The binder covers a largely helical face of MecI, the bacterial repressor that regulates methicillin resistance. Phenylalanines, leucines and methionines make up much of this surface, with lysines and acidic side chains among and around them. The binder is a 69-residue miniprotein with three helices, all of which reach the target. Every structure and outcome here comes from a predictive model, and none has been measured.

The target sequence: MEKELTKVELQLMNVLWDKEAAFVNDILEALPDPKPAYNTVSTFMRILVNKGFVDYKAMGKSHQYFPLVSREAYMDYFLSGVKNTFFRGSFQSMLSFFAKKENLSKKQMDELIALLNENKR

The starting binder: DDDEEILAMAALAAILGEAVEQNPDDPRLQELYEAQREAVMQAVNMTPEERRRARRRFLRFLFSIRRRR

The predicted pose of the binder on its target:
Amino acid sequence: MEKELTKVELQLMNVLWDKEAAFVNDILEALPDPKPAYNTVSTFMRILVNKGFVDYKAMGKSHQYFPLVSREAYMDYFLSGVKNTFFRGSFQSMLSFFAKKENLSKKQMDELIALLNENKR
Amino acid sequence: DDDEEILAMAALAAILGEAVEQNPDDPRLQELYEAQREAVMQAVNMTPEERRRARRRFLRFLFSIRRRR
Repeated sequence: MEKELTKVELQLMNVLWDKEAAFVNDILEALPDPKPAYNTVSTFMRILVNKGFVDYKAMGKSHQYFPLVSREAYMDYFLSGVKNTFFRGSFQSMLSFFAKKENLSKKQMDELIALLNENKR
Repeated sequence: DDDEEILAMAALAAILGEAVEQNPDDPRLQELYEAQREAVMQAVNMTPEERRRARRRFLRFLFSIRRRR
């Protein structure tokens, strides 16, 4: 699985992972207000099927969607992708980015480095 | 912006995951890792304030770990 989820797609997957199986109306009820249109959610579910993240079972006229990729599997894939794509596998690059974005003080940086250096040995 | 904030959270989760892999017997490190993984998964459902609160929780753990040297 090599495709990333957009923010909307991940929001829908989080709902589906919590419910294990759901119809579009069930997903709509779990989404925060203002809710998207039914057809909007239905379209995203078909996109997720095409991406290989969900499948469905026909239940009369409706589809019951369920995840093909577990929450844990997606998280492992996502974090590996962040490491390799944005930081070229560099631990130091990830640390530097985080420290700059969070505006860590020198003391906070030293403590983080100390924690992490125990694992480098 | 929101995308860079989520990327920073994900970078920290990746850092912690590698640290746990190298030190599987450290329960404080395992706790930080699991908390950060959960925060990343829920970030798309969080308000900006909720994300800031999750960030402050991590920073407090970091200081707590090192207070008793």

Each mutant is built on the running best and compared with it, beginning with this starting design. Edits always refer to binder residues.

Ala8Leu/Arg37Glu is inferior by the score, and the model cannot place it on the target with confidence. In the starting design, Ala8 on helix 1 lies against the target's Phe97 and Lys101, while Arg37 on helix 2 touches the target's Met75 and forms a salt bridge with its Asp76. Leucine may be too bulky for the first site, and glutamate could be repelled at the second, but the two effects cannot be separated.

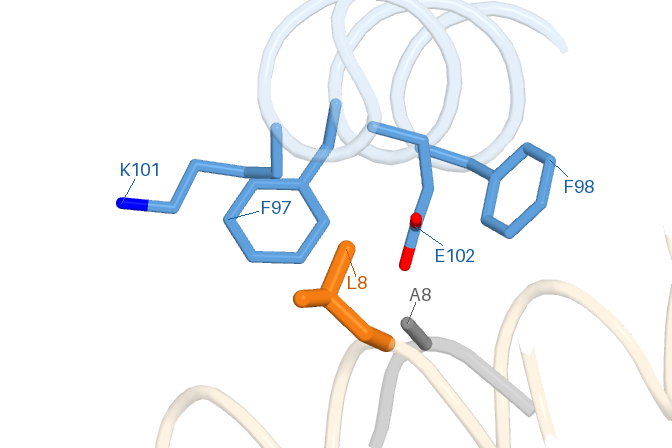
Ala8Leu beside the target's Phe97, Phe98, Lys101 and Glu102, with the old side chain in gray, the new one in orange and target residues in blue. In every panel, a dashed line is a polar contact in that particular model; the text follows the consensus of the predictions, so the two can differ.

Glu5Asp/Ile15Gly is predicted to be harmless. Position 5 only grazes the target's Lys101 with either acid. Ile15, though, nestles among the target's Phe91, Met94, Leu95 and Leu116, and glycine keeps just a trace of that contact. Binder Asp2 gains a salt bridge to the target's Lys7 while helix 2 loses some packing, which hardly explains why the loss is tolerated. The starting design stays.

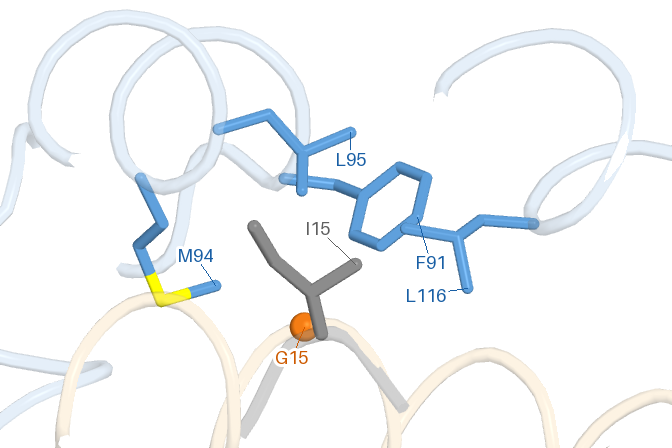
Ile15Gly with the target's Phe91, Met94, Leu95 and Leu116.

Ala8Thr/Leu32Val leaves the modelled interface about as good as before and is not kept. Threonine touches the target's Phe98 where alanine touched Phe97 and Lys101, and position 32 makes no lasting contact in either form. There seems to be room at position 8 for a small branched side chain.

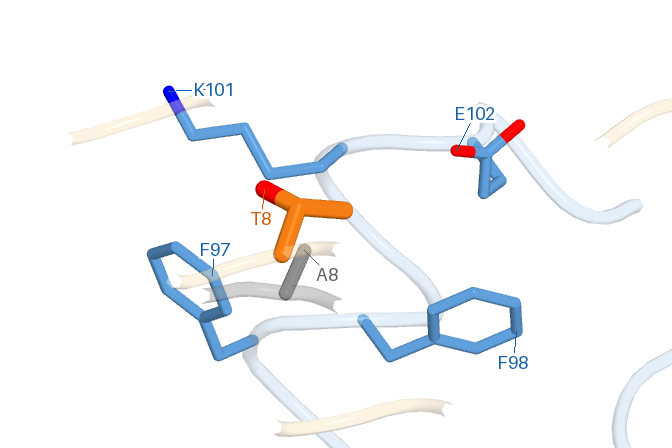
Ala8Thr among the target's Phe97, Phe98, Lys101 and Glu102.

Ile15Asn is disfavored by the calculation, which finds no reliable binding arrangement. Asparagine is close to isoleucine in size, but it would bring an amide into the greasy pocket around the target's Phe91 and Leu95. Given the glycine mutant, burying a polar group without hydrogen-bond partners probably costs more here than leaving a gap.

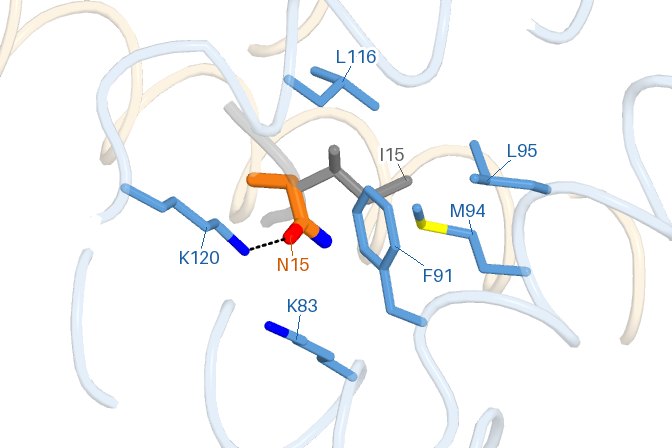
Ile15Asn with the target's Lys83, Phe91, Met94, Leu95, Leu116 and Lys120.

With Arg66Ala, the modelled interface improves, and this mutant becomes the running best. The arginine on helix 3 lay against the target's Glu111, whereas alanine touches both Glu111 and Leu115. Next door, binder Arg67 gains a salt bridge to Glu111, and binder Phe63 reaches the target's Leu104. A shorter side chain may let the helix settle more snugly.

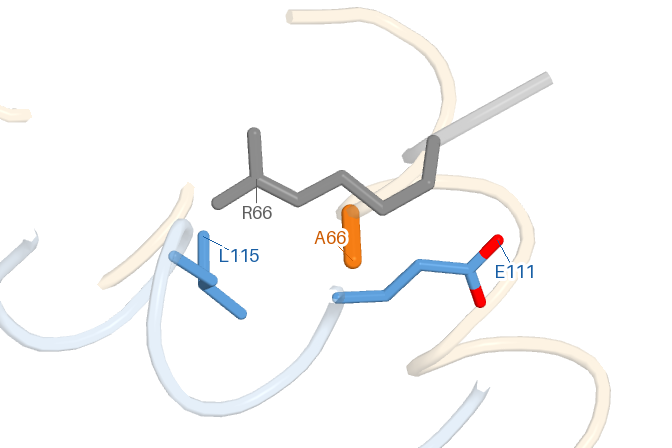
Arg66Ala near the target's Glu111 and Leu115, with the old binder laid onto the new pose.

Leu16Tyr is expected to reduce affinity sharply. Neither side chain holds a steady contact with the target, so the contacts offer no explanation. One possibility is that the larger ring disturbs packing within the binder.

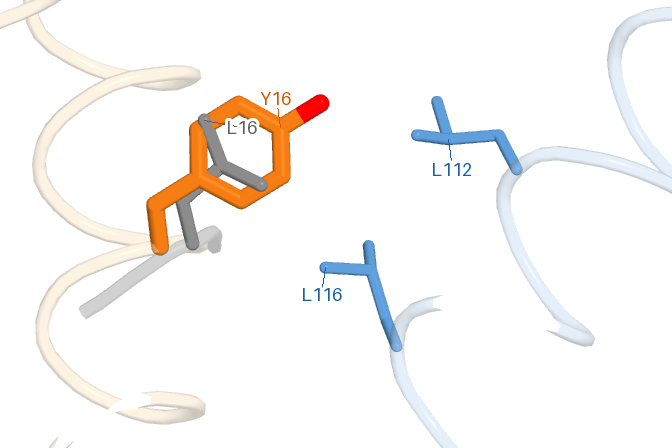
Leu16Tyr with the target's Leu112 and Leu116.

Arg37Tyr is predicted to be harmful. Tyrosine still touches the target's Met75 and hydrogen-bonds to the backbone of its Glu72, and it adds a bond to the backbone of Arg71. However, the salt bridge to the target's Asp76 is gone, as is the contact between binder Ala66 and the target's Leu115. Together with the earlier glutamate mutant, this suggests that position 37 benefits from a positive charge.

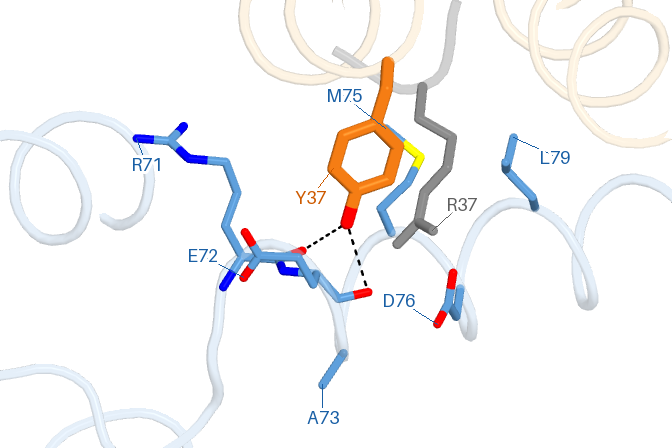
Arg37Tyr alongside the target's Arg71, Glu72, Ala73, Met75, Asp76 and Leu79.

The modelled interface deteriorates with Glu18Asp. Both acids form a salt bridge from helix 1 to the target's Lys83, but only glutamate also rests against its Phe91, and helix 3 loses some packing in the mutant. The extra methylene may help the charge reach its partner without straining the fit elsewhere.

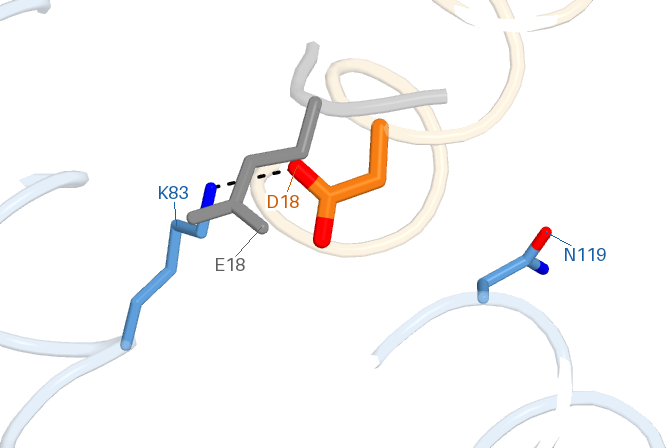
Glu18Asp near the target's Lys83 and Asn119, with the old binder laid onto the new pose.

Leu7Lys/Leu12Glu is far inferior by the score and yields no trustworthy model of the complex. Leu7 sits against the target's Phe86, Phe87 and Phe97, and Leu12 against its Phe98. Charged groups are costly to strip of water, and these aromatic rings would offer little in return. Either edit, or both, could be responsible.

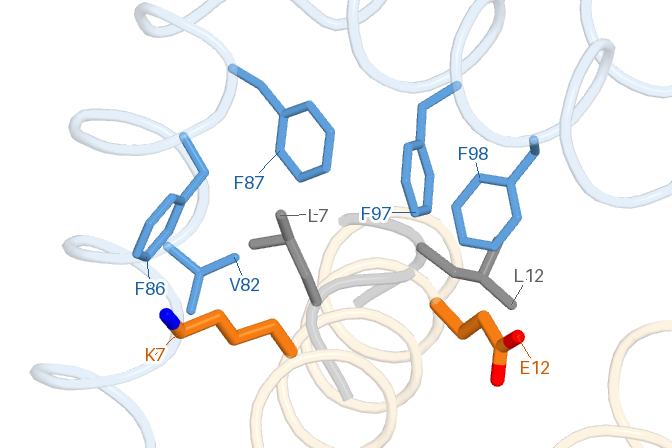
Leu7Lys/Leu12Glu with the target's Val82, Phe86, Phe87, Phe97 and Phe98.

Ile15Trp is strongly disfavored, again without a dependable placement on the target. Tryptophan is largely hydrophobic but much bigger than the isoleucine that fits between the target's Phe91, Met94, Leu95 and Leu116. Across the variants at this position, the pocket appears to forgive being underfilled more readily than being crowded or given a polar occupant.

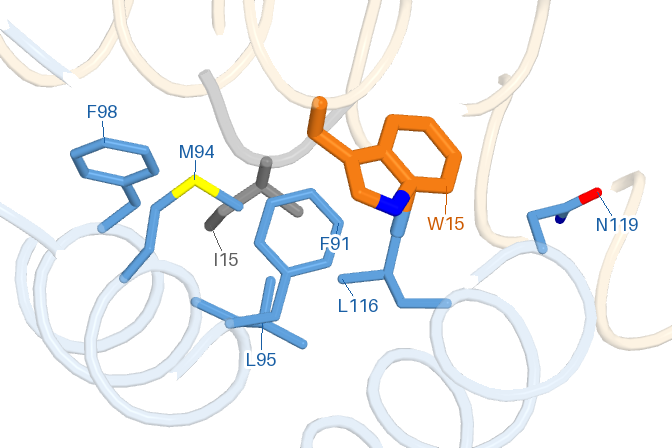
Ile15Trp with the target's Phe91, Met94, Leu95, Phe98, Leu116 and Asn119.

Leu62Tyr is expected to reduce affinity. On helix 3, tyrosine makes fuller contact with the target's Leu112 and Leu115, which leucine only brushes in the running best, while binder Arg67 loses its packing against the target's Glu111. The ring may nudge the helix outward. More contact at one position need not make a better interface.

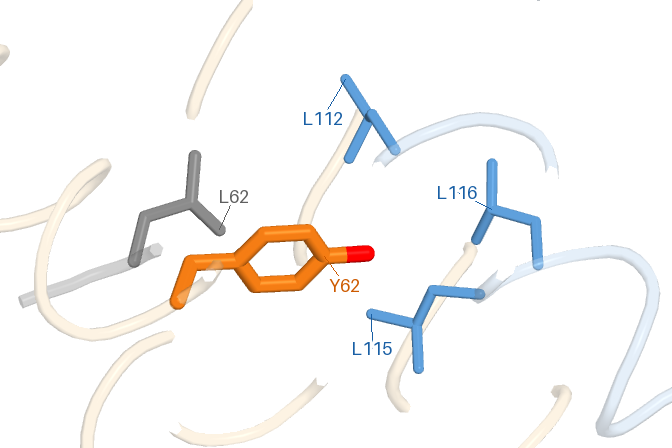
Leu62Tyr next to the target's Leu112, Leu115 and Leu116.

The calculation is indifferent to Met41Leu/Arg67Lys, so the running best stands. Leucine preserves methionine's contacts with the target's Trp17, Tyr74 and Met75, keeps the backbone hydrogen bond to its Asn14, and also touches its Arg71. Lysine at 67 gives up the salt bridge and only skims the target's Glu111. Both edits may be mild, or they may offset each other.

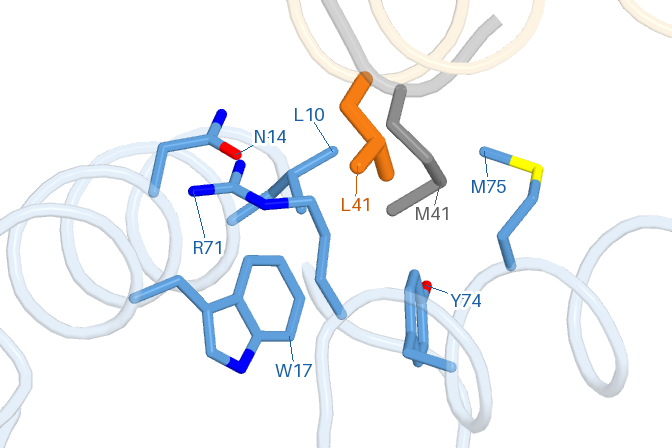
Met41Leu among the target's Leu10, Asn14, Trp17, Arg71, Tyr74 and Met75.

Glu21Arg/Val44Pro is inferior by the score. Position 21 has no stable target contact before or after. Val44 lies against the target's Lys7, Leu10 and Gln11, and proline loses Gln11. Proline also lacks the backbone NH that a helix relies on, making it the likelier culprit, though neither edit is tested alone.

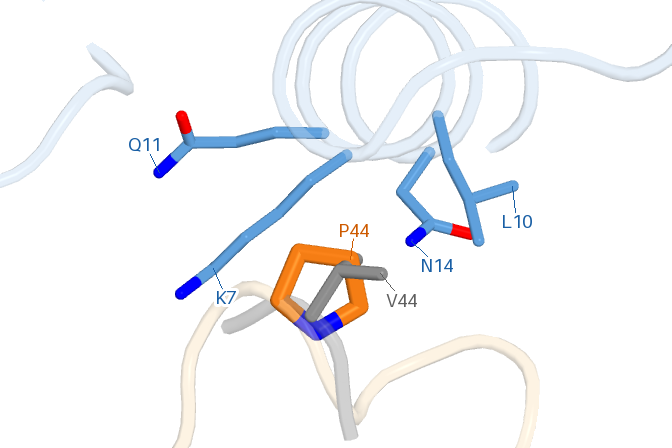
Val44Pro facing the target's Lys7, Leu10, Gln11 and Asn14.

Glu4Val is predicted to be harmless but is not adopted. Near the start of helix 1, a salt bridge to the target's Lys101 gives way to nonpolar contact with the same lysine. That ion pair seems replaceable, perhaps because water already screens it.

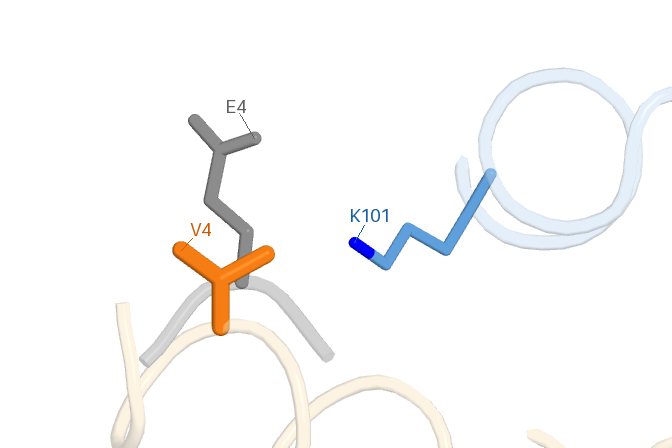
Glu4Val beside the target's Lys101.

Gln42Arg is expected to enhance affinity and takes over as the running best. Glutamine on helix 2 only just reached the target's Asn14 and Arg71. Arginine forms a salt bridge with the target's Asp18, which apparently outweighs being near the like charge of Arg71. Binder Ala11 also gains contact with the target's Met94, and binder Asn45 with its Gln11.

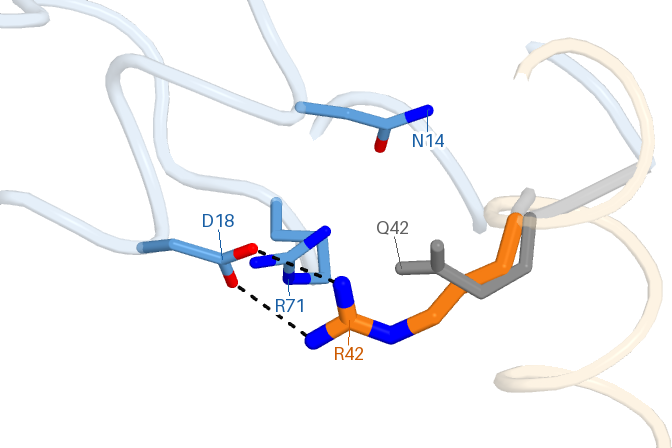
Gln42Arg with the target's Asn14, Asp18 and Arg71.

Leu12Met/Ala14Ile is superior by the score, and both edits are carried forward. Methionine keeps the contact with the target's Phe98 and extends to its Leu112. Alanine at 14 touched only the target's Met94, while isoleucine also meets Leu79, Val82 and Lys83. Salt bridges to the target's Lys101 and Glu118 disappear, so fuller hydrophobic packing plausibly more than compensates. The credit belongs to the pair.

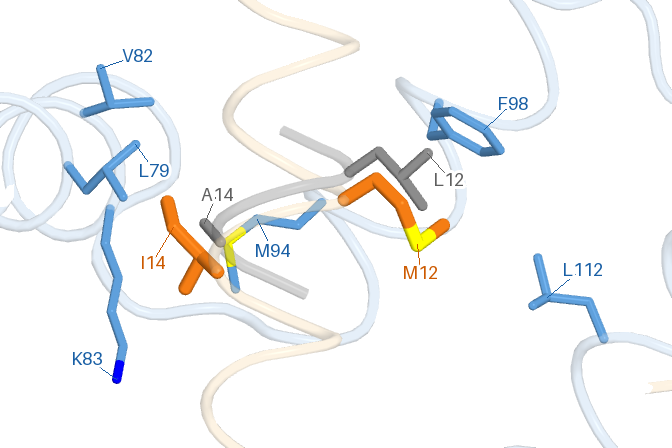
Leu12Met/Ala14Ile with the target's Leu79, Val82, Lys83, Met94, Phe98 and Leu112.

With Ala13Gly, the modelled interface deteriorates markedly. Alanine's methyl group touches the target's Leu79, and glycine loses that contact. Packing also shifts along helix 1, with Ala8 leaving the target's Phe98 and Ala11 leaving its Phe87. Glycine can loosen a helix, but since the mutant carrying it at 15 was tolerated, the cost is probably particular to this spot.

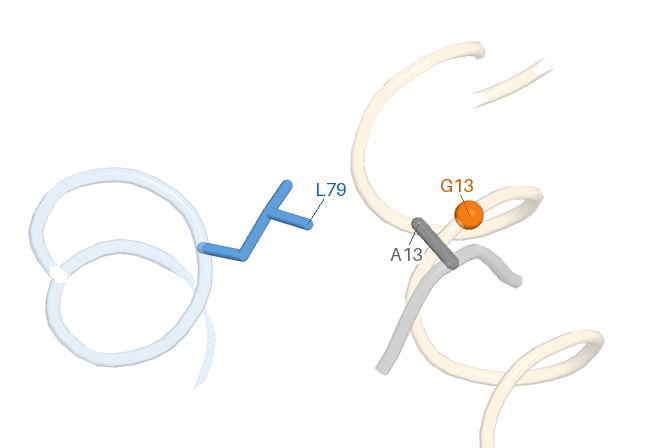
Ala13Gly next to the target's Leu79.

Arg67Gln makes no appreciable difference to the score, and arginine stays. Glutamine remains against the target's Glu111, with a hydrogen bond in place of the salt bridge. As the lysine mutant also suggested, this ion pair looks dispensable.

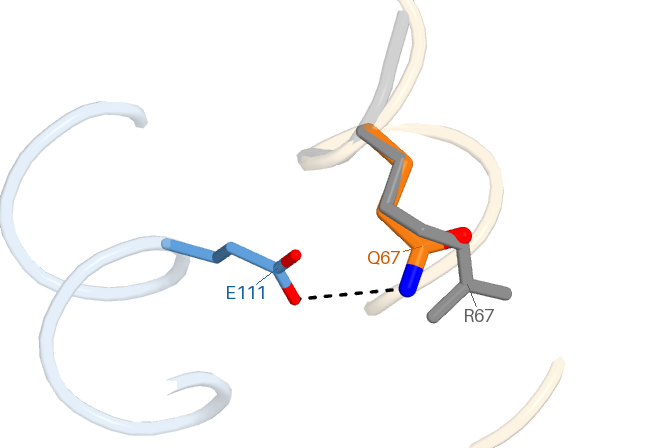
Arg67Gln beside the target's Glu111.

Glu4Lys is neither favored nor disfavored, and is left out. In the running best, Glu4 touches the target's Phe97 and Lys101 without a salt bridge, and lysine keeps only Phe97. With acidic, nonpolar and basic side chains all accepted, position 4 seems to matter little.

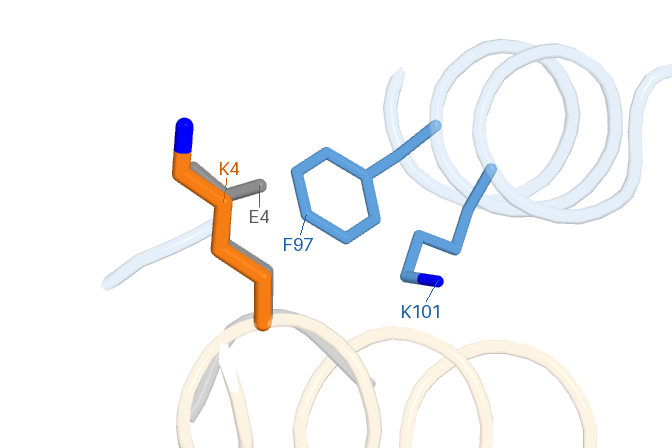
Glu4Lys near the target's Phe97 and Lys101.

The best design overall carries Leu12Met/Ala14Ile/Gln42Arg/Arg66Ala. It is far superior to the start by the score, and its interface is predicted with confidence.

The final binder: DDDEEILAMAAMAIILGEAVEQNPDDPRLQELYEAQREAVMRAVNMTPEERRRARRRFLRFLFSIARRR

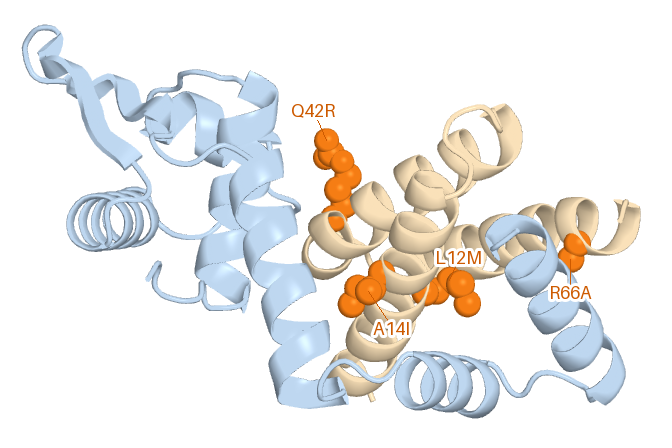
The final complex, with the target in pale blue, the binder in pale orange and the side chains that differ from the start as orange spheres.

Against MecI, the predictions favor a helix 1 that presents well-fitted nonpolar side chains to the target's hydrophobic stretch from Leu79 to Phe98. That means leucine at binder position 7, methionine at 12 together with isoleucine at 14, and alanine at 13. Isoleucine suits 15, where glycine is tolerated but a polar or oversized residue is not. On helix 3, they favor leucine over tyrosine at 62 and a small alanine at 66, facing the target's Leu112, Leu115 and Glu111. Helix 2 contributes nonpolar contacts through methionine or leucine at 41 and valine at 44.

The charges the predictions favor are Arg37 for the target's Asp76, Arg42 for its Asp18, and a full-length glutamate at 18 for its Lys83, while positions 4 and 67 are permissive. They argue against glycine at 13, tyrosine at 16 and shortening or removing those favored charged side chains. On the weaker evidence of paired edits, they also argue against charges at 7 and 12 and proline at 44.